Engineer: The target is Protein C10 from a mollusc, possibly shown here as a single domain. The binder is a nanobody of 119 residues, and numbering is sequential along each chain.

Target: MAAPLQHFSLQDCKNALSDVLDALKEGENFQRLEEAKISAGNDMLRTMQIVFPVATNIQMTVIERYGFPPDGEGIIRFTQAVKMYEKQDEEIQQLNHALKTLLIPSVTVVPSGPEQHNGS
Starting nanobody: QVQLQESGGGLVQAGGSLRLSCAASGTDPTFFFMGWYRQAPGKQREWVAGISLTMLTFYADFVKGRFTISRDNAKNTVFLQMNSLKPEDTAVYYCNRILERDPGRGGPWGKGTQVTVSS

Predicted complex (target, then binder):
């Protein structure tokens, strides 16, 4: 477990999540992400193979501006910080949910636990 | 240079449970997307479940809620809790990274862990 960042506040977390969402929805990034989603269809394995790497690369670029290394360690630390703040802030919950919804194939909403998505 | 070590398999009666473990290591200790695959004799290896660094989980249709994938990022370890096992789940189970292209027959693959479900 990486230690929490001393200089990554609740407001920074909101700003970072908002920036990630904005980056995923803008211009060339949006096109690349949409092309990946179309290619993957409703196939969960293909989504992990094609969609998630595109989104993860964009996410790494955004969180680097907040002091997280643009690599797997940075993603882990950022995710831990988000989970910490999510427990105490409804806006963080909503932003994190929006991020997950953007990345998951378009299916009827299934309010399952945050840990599981079936590929049917 | 990725090394994978699966464990936790065994012989179990239908309806039983097993918990598989996978220790992953290599020159890149961060494994963004990890998954479980299985291969029964005479069949092609098939994907079972996957998990991201952010703990999003995905499953093949045949799992139908019976298996749960999890991970411990600090230890680079991935788990598969298998409940309500059926004879058709009999296979060698492998873990691996999930990358844009499926891993080829040449690897990298671990030795796998045998799961045998008797009637």
């Amino acid at each position: 477990m990486a230690a929490p960042l001393q200089h990554f506040s609740l407001q920074d977390c909101k700003n970072a999540l908002s920036d990630v969402l904005d980056a995923l929805k803008e211009g060339e990034n949006f096109q690349r992400l949409e092309e990946a989603k179309i290619s993957a269809g409703n196939d969960m394995l293909r989504t992990m193979q094609i969609v998630f790497p595109v989104a993860t690369n964009i996410q790494m670029t955004v969180i680097e501006r907040y002091g997280f290394p643009p690599d797997g360690e940075g993603i882990i630390r950022f995710t831990q910080a988000v989970k910490m703040y999510e427990k105490q802030d409804e806006e963080i919950q909503q932003l994190n949910h929006a991020l997950k919804t953007l990345l998951i194939p378009s299916v009827t909403v299934v309010p399952s636990g945050p840990e599981q998505h079936n590929g049917s | 240079q990725v090394q994978l070590q699966e464990s936790g398999g065994g012989l179990v009666q239908a309806g039983g449970s097993l918990r598989l473990s996978c220790a992953a290591s290599g020159t890149d200790p961060t494994f963004f997307f990890m998954g479980w695959y299985r291969q029964a004799p005479g069949k092609q290896r098939e994907w079972v479940a996957g998990i991201s660094l952010t703990m999003l989980t995905f499953y093949a249709d045949f799992v139908k809620g019976r298996f749960t994938i999890s991970r411990d990022n600090a230890k680079n370890t991935v788990f598969l809790q298998m409940n309500s096992l059926k004879p058709e789940d009999t296979a060698v189970y492998y873990c691996n990274r999930i990358l844009e292209r499926d891993p080829g027959r040449g690897g990298p693959w671990g030795k796998g862990t045998q799961v045998t479900v008797s009637s």

Where on the target does the nanobody sit?

Analyst: Mostly on helices. Target residues Met44, Leu45, Met48, Phe52, Pro53, Thr56 and Met60 form one stretch, with Gly72, Ile75 and Ile76 beside it and Lys100 and Ile104 at another edge. The surface is largely oily, with polar Gln49 in its midst. The binder covers it with all three CDRs plus framework residues Trp47 and Asn73. The structures are computed models, and whether a substitution helps, hurts or leaves binding alone is likewise a computational verdict, not a measurement.

Engineer: The first variant is p.Ser52Ala/p.Leu53Ile, both in CDR2. Ser52 lies against target Phe52, and Leu53 against Gly72, Ile75 and Ile76. What happens?

Analyst: The pair is predicted to strengthen binding, so both substitutions carry forward in the running best. Ala52 and Ile53 keep the contacts of the residues they replace. Binder Leu56 picks up Ile104, while Thr30 loses its firm contact with Gly72 and Thr54 loses Thr79. Swapping serine's hydroxyl for a methyl plausibly suits oily Phe52, but the two changes arrive together and neither can claim the gain.

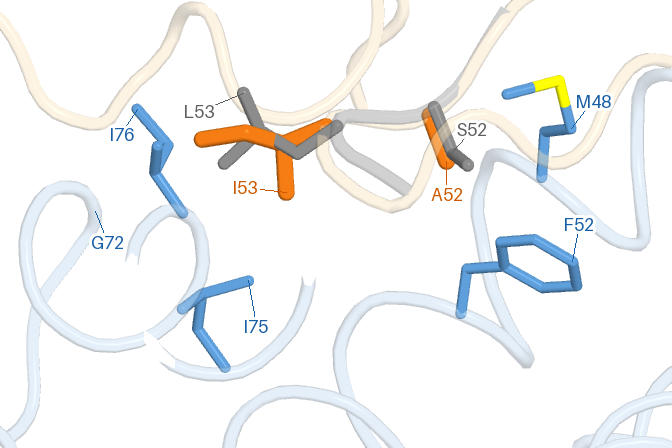
Close-up of p.Ser52Ala/p.Leu53Ile, with old side chains gray, new ones orange and target residues blue, including Phe52, Gly72, Ile75 and Ile76. Only one of the repeated predictions is pictured each time, with dashes for its possible hydrogen bonds; the text goes by what most predictions agree on, which may be fewer bonds.

Engineer: Next, in CDR3, is p.Ile98Met/p.Glu100Asp. Ile98 nestles against Leu45, Met48 and Gln49 of the target; Glu100 only grazes Arg46 and Gln49.

Analyst: This variant is expected to reduce affinity sharply, and the running best stands. The model no longer places the binder with confidence, so there are no new contacts to read. Methionine is longer and more flexible than isoleucine and may fill the same pocket less well, though the shortened acid at 100 could share the blame.

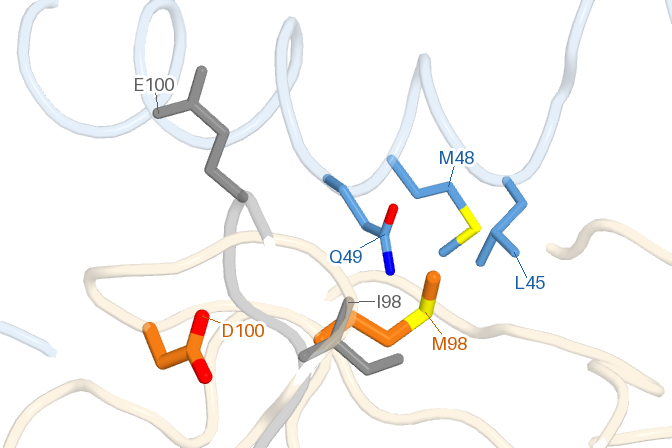
Close-up of p.Ile98Met/p.Glu100Asp, with target residues Leu45, Met48 and Gln49.

Engineer: What about p.Ala52Val/p.Glu100Gly? Ala52 rests on target Phe52, and Glu100 is the same lightly placed CDR3 residue.

Analyst: A large loss is predicted: the pair weakens binding in the model and is not kept. Val52 still meets Phe52, and Gly100 stays loosely near Gln49. The damage shows elsewhere, as Phe33 loses Met48, Leu56 loses Phe52, and Asp102 loses its hydrogen bond to Gln49. Valine's extra bulk may be unwelcome at 52, but the glycine came with it, so the cause stays open.

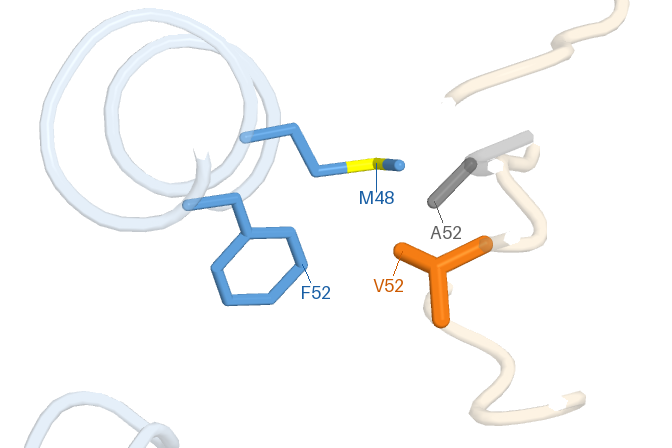
Close-up of the p.Ala52Val part of the variant, with target residues Met48 and Phe52.

Engineer: Then p.Ile51Leu, in CDR2. Ile51 has only a slight contact with target Met48.

Analyst: Even so, the substitution is predicted to weaken binding severely, and isoleucine stays. Leu51 has the same slight contact with Met48, but the whole pose shifts: Thr30 regains Gly72 and Asn73 lets go of Ile76. The two side chains match in size and oiliness, and these contacts do not explain so large a drop.

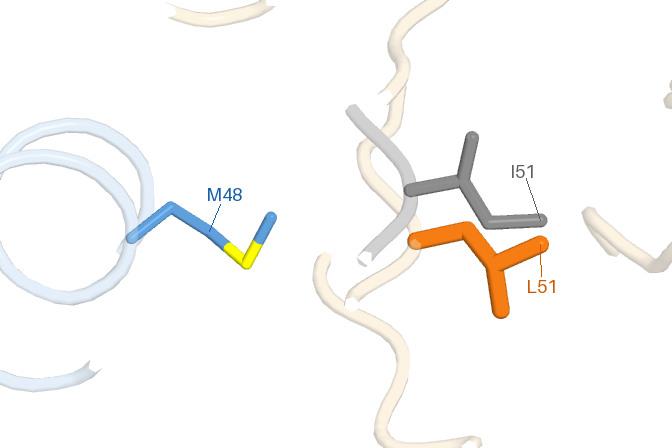
Close-up of p.Ile51Leu, with target residue Met48.

Engineer: Back in CDR3 there is p.Ile98Val/p.Leu99Glu. Ile98 has its contacts with Leu45, Met48 and Gln49, and the backbone of Leu99 hydrogen-bonds to Gln49.

Analyst: Affinity is expected to fall steeply, so neither substitution is adopted. Val98 keeps Met48 and Gln49 but loses Leu45, and Glu99 has no steady contact with the target. The pose moves too: Phe32 trades Gly72 for Pro53, Phe33 gives up Pro53, Trp47 gives up Leu45, and new contacts form with Lys100. Valine is smaller than isoleucine, which fits the lost Leu45 contact, but the glutamate's share cannot be separated.

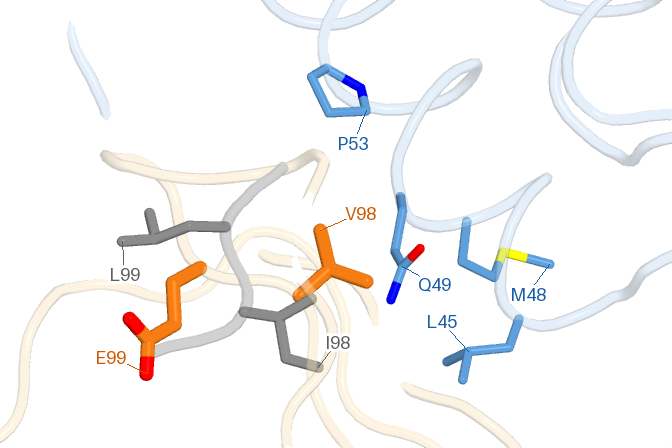
Close-up of p.Ile98Val/p.Leu99Glu, with target residues Leu45, Met48, Gln49 and Pro53.

Engineer: The next variant is p.Phe33Val/p.Gly50Ser. Phe33, in CDR1, covers Met48, Phe52 and Pro53 of the target. Gly50, in CDR2, only brushes Met48.

Analyst: It is predicted to weaken binding by a wide margin, and the running best is unchanged. No reliable placement comes out of the model, so the new contacts are unknown. One substitution removes an aromatic ring and the other puts a side chain where there was none; either could hurt, and this variant cannot say which.

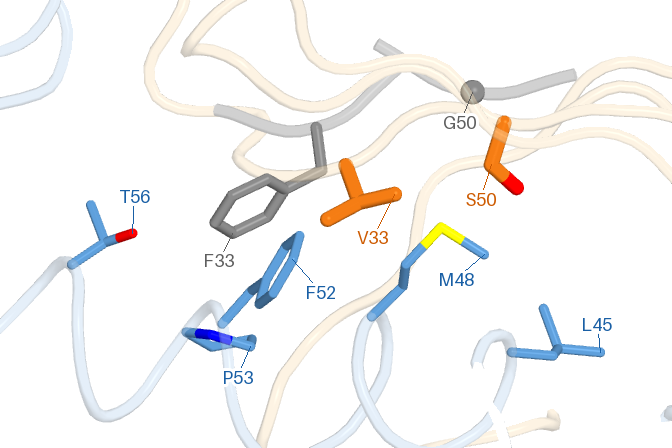
Close-up of p.Phe33Val/p.Gly50Ser, with target residues Met48, Phe52 and Pro53 among those drawn.

Engineer: Now p.Phe32Leu, also in CDR1. Phe32 sits against Thr56, Met60 and Gly72.

Analyst: The model expects much reduced affinity, and phenylalanine is retained. Leu32 holds on to Gly72 but no longer reaches Thr56 or Met60. The pose shifts, and Asp102 loses its hydrogen bond to Gln49. Leucine is oily but smaller and without a ring, so it probably covers too little here.

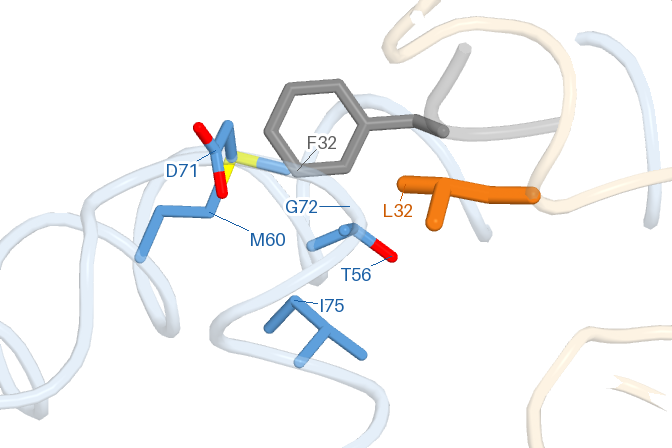
Close-up of p.Phe32Leu, with target residues Thr56, Met60 and Gly72 among those drawn.

Engineer: How does p.Arg101Tyr do? Arg101, in CDR3, comes only loosely near Gln49.

Analyst: Poorly: it is predicted to weaken binding strongly, and arginine remains. Tyr101 is just as loosely placed near Gln49. Around it, Glu100 gains Pro53, Leu56 loses Ile104, and the hydrogen bond between Asp102 and Gln49 disappears. Losing that polar link next door may contribute, but the contacts account for the drop only in part.

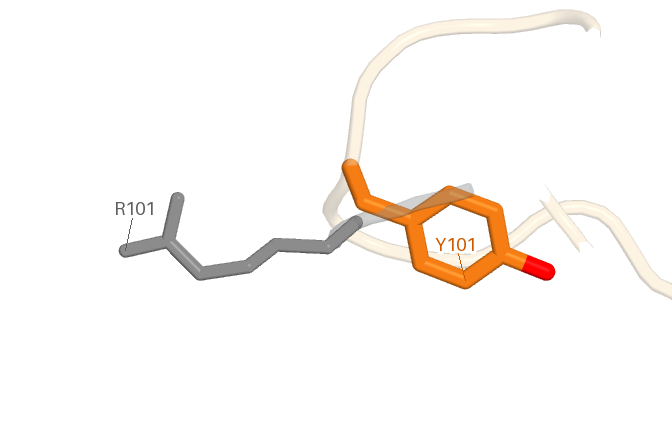
Close-up of p.Arg101Tyr, where no target residue is close enough to be drawn.

Engineer: In CDR2, the next variant is p.Gly50Ile/p.Phe58Val. Gly50 again brushes Met48, while Phe58 covers Met44, Thr47, Met48, Phe52 and Ile104.

Analyst: A heavy loss of affinity is expected, and both original residues stay. The binder cannot be placed with confidence. Isoleucine brings bulk to a position that had no side chain, and valine takes bulk away from a well-covered one. Either is a plausible cause, and nothing here separates them.

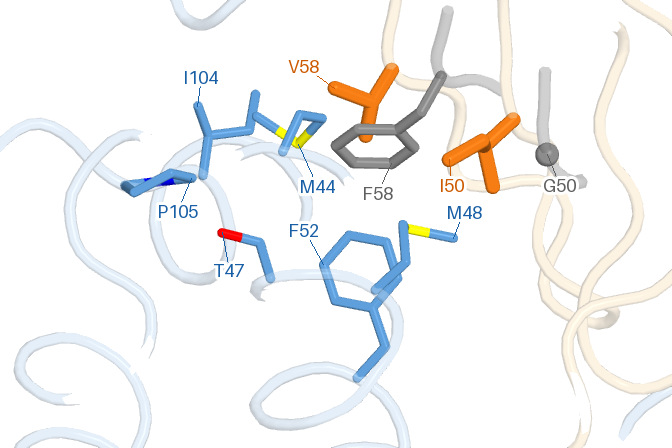
Close-up of p.Gly50Ile/p.Phe58Val, with target residues Met44, Met48, Phe52 and Ile104 among those drawn.

Engineer: p.Phe33Val now appears alone, with Gly50 intact. Phe33 still has Met48, Phe52 and Pro53 to cover.

Analyst: Alone it is predicted to weaken binding, though less drastically than when paired with serine at 50. It is not adopted. Val33 keeps Met48 and Phe52 but loses Pro53, while Trp47 gains Met48. A smaller side chain covering less of the oily surface fits this result.

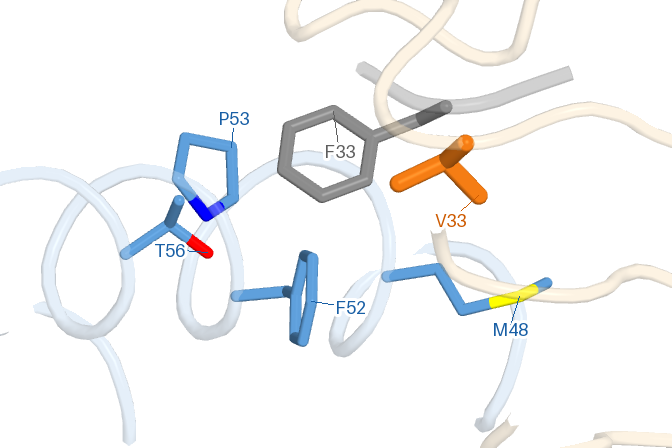
Close-up of p.Phe33Val, with target residues Met48, Phe52 and Pro53 among those drawn.

Engineer: And p.Ile98Thr, by itself? This is the isoleucine against Leu45, Met48 and Gln49.

Analyst: Affinity is expected to drop sharply, so Ile98 stays. The model gives no trustworthy pose. Threonine is close to valine in size but carries a hydroxyl, and that polarity probably sits badly against Leu45 and Met48.

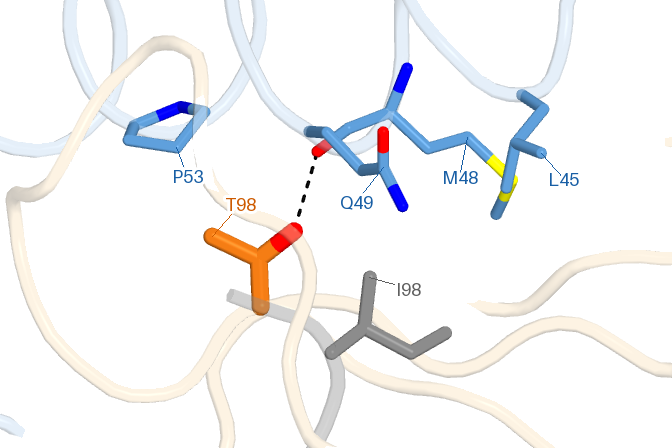
Close-up of p.Ile98Thr, with target residues Leu45, Met48 and Gln49 among those drawn.

Engineer: Position 50 returns with p.Gly50Leu, a single substitution near Met48.

Analyst: Binding is predicted to weaken greatly, and glycine is kept. Again the binder has no dependable placement. With nothing else changed, leucine itself is responsible in the model, most likely because there is no room for its bulk.

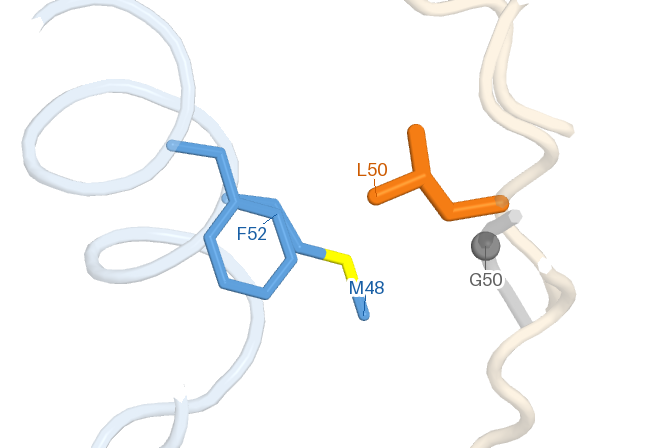
Close-up of p.Gly50Leu, with target residues Met48 and Phe52.

Engineer: What does p.Phe33Pro do to the residue that covers Met48, Phe52 and Pro53?

Analyst: It is expected to reduce affinity severely, and Phe33 remains. Pro33 only skims Met48. Neighboring Phe32 loses Thr56, Met60 and Gly72, while Phe31 turns to Glu73 and Ile76. Proline is small and has no aromatic ring, so it likely leaves much of the surface bare.

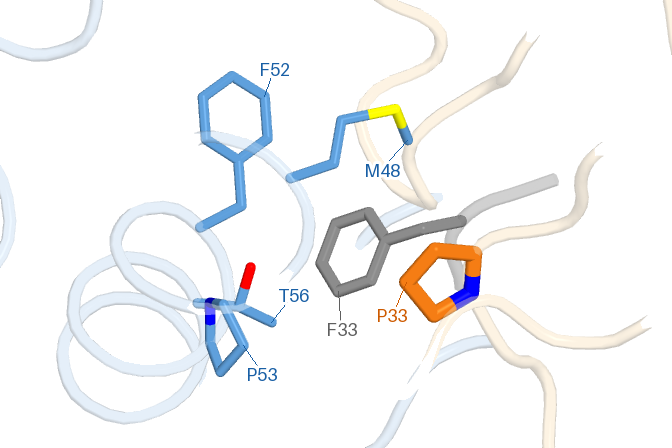
Close-up of p.Phe33Pro, with target residues Met48, Phe52 and Pro53 among those drawn.

Engineer: p.Leu99Asp comes next. The contact listed for Leu99 is its backbone hydrogen bond to Gln49.

Analyst: The prediction is a marked weakening of binding, and leucine is retained. No confident arrangement emerges. The substitution puts a charge in place of an oily side chain, but since Leu99 touches the target through its backbone, the contacts do not show why this costs so much.

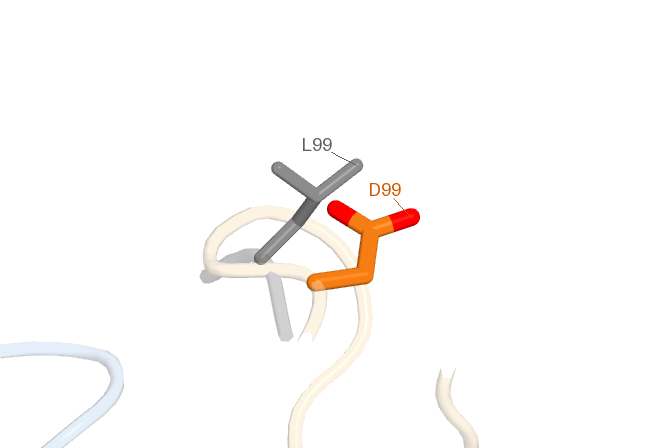
Close-up of p.Leu99Asp, where no target residue is close enough to be drawn.

Engineer: And p.Gly50Asp, at the glycine beside Met48?

Analyst: Affinity is expected to fall far below that of the running best, which does not change. The pose is once more unreliable. Aspartate adds both size and charge next to an oily methionine, and either could be at fault.

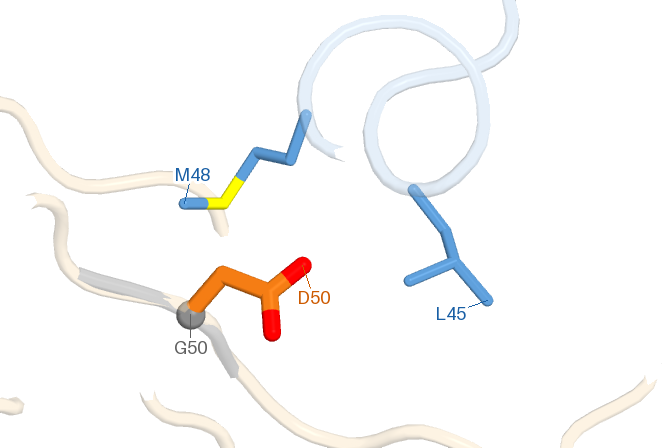
Close-up of p.Gly50Asp, with the variant laid onto the earlier design's pose and target residues Leu45 and Met48.

Engineer: Position 58 comes up alone in p.Phe58Trp. Phe58 touches Met44, Thr47, Met48, Phe52 and Ile104.

Analyst: The substitution is predicted to weaken binding, by a clear but not extreme margin, and is left out. Trp58 keeps Met44, Met48 and Phe52 but loses Thr47 and Ile104, and Leu56 loses Ile104 as well. The larger ring system may simply be too big to settle there.

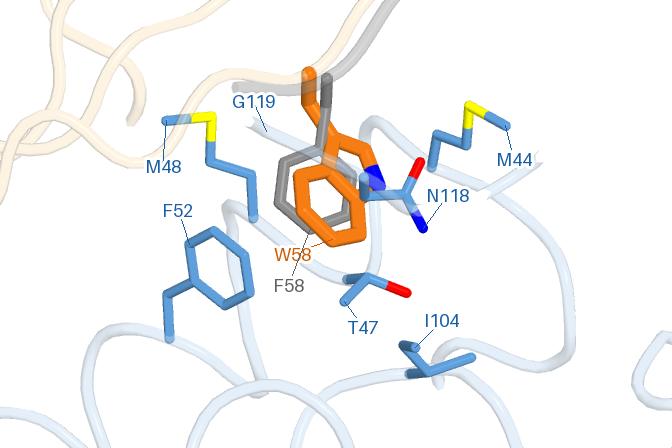
Close-up of p.Phe58Trp, with target residues Met44, Thr47, Met48, Phe52 and Ile104 among those drawn.

Engineer: p.Phe58Leu changes the same residue, with the same five contacts at stake.

Analyst: This one is predicted to strengthen binding greatly, and Leu58 joins Ala52 and Ile53 in the running best. It keeps all five contacts; only Leu56 gives up Ile104. Leucine is oily yet more compact than phenylalanine, so it may fit better, although the contacts alone do not explain the size of the gain.

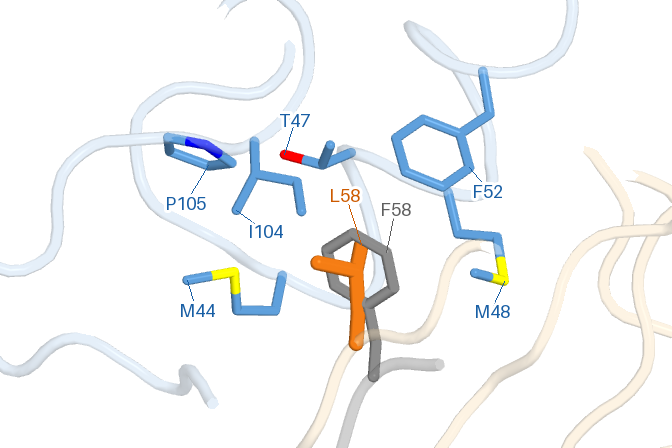
Close-up of p.Phe58Leu, with target residues Met44, Thr47, Met48, Phe52 and Ile104 among those drawn.

Engineer: With Leu58 in place, what about p.Thr30Asp in CDR1? Thr30 is only faintly in touch with Gly72.

Analyst: Binding is predicted to stay about the same, so the substitution is not carried forward. Asp30 has no steady contact with the target. A residue that contributed so little can plausibly become charged without much effect.

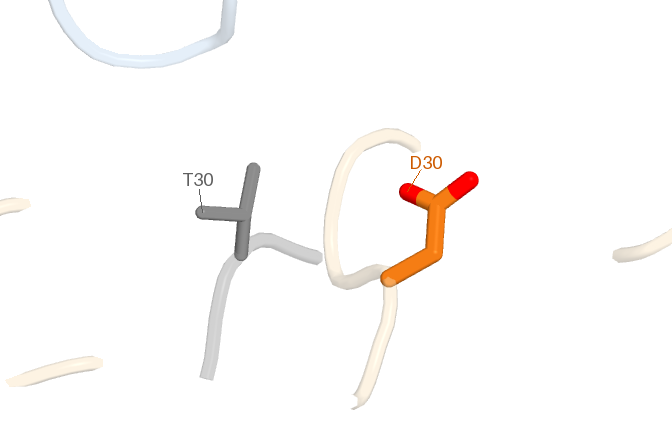
Close-up of p.Thr30Asp, with the old binder laid onto the new pose and no target residue close enough to be drawn.

Engineer: That completes the variants. Which design comes out on top?

Analyst: The one carrying p.Ser52Ala/p.Leu53Ile/p.Phe58Leu, predicted to bind far more strongly than the start, with a confidently modelled interface.

Final nanobody: QVQLQESGGGLVQAGGSLRLSCAASGTDPTFFFMGWYRQAPGKQREWVAGIAITMLTLYADFVKGRFTISRDNAKNTVFLQMNSLKPEDTAVYYCNRILERDPGRGGPWGKGTQVTVSS

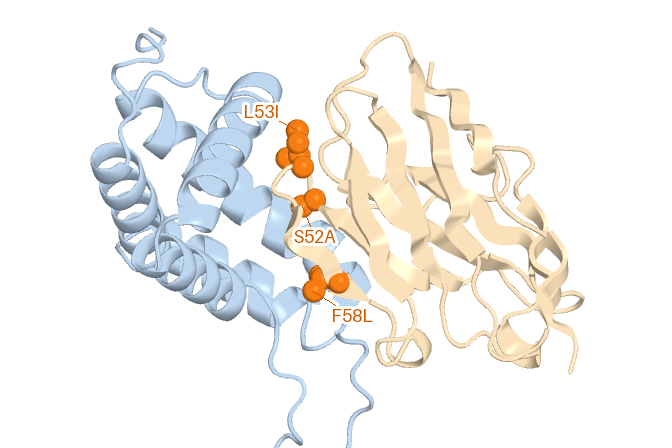
The whole final complex, with the target pale blue, the binder pale orange, and the side chains that differ from the start, at 52, 53 and 58, as orange spheres.

Engineer: What does this target want from a binder?

Analyst: The predictions favor oily side chains of well-chosen size across the helices. In CDR1, they favor phenylalanine at 32, over Thr56, Met60 and Gly72, and at 33, over Met48, Phe52 and Pro53; every smaller replacement tried there is predicted to cost affinity. In CDR2, leucine at 58 is favored over phenylalanine and tryptophan, while valine is unresolved because it came with a change at 50. Alanine at 52 and isoleucine at 53 look good as a pair, their separate merits unknown.

Glycine at 50 is best left alone: leucine and aspartate each do badly there, and serine and isoleucine do so in company. Ile51 also looks worth keeping, for reasons the contacts do not reveal. In CDR3, isoleucine at 98 suits Leu45, Met48 and Gln49. Threonine fails there in the model, and methionine and valine appear only in losing pairs. Keep Leu99 and Arg101 too, and avoid an acid at 99. Asp102 supplies a hydrogen bond to Gln49, and Trp47 covers Met44 and Leu45, but neither was varied, so their importance is inferred from contacts alone. Position 30 seems tolerant, at least of aspartate.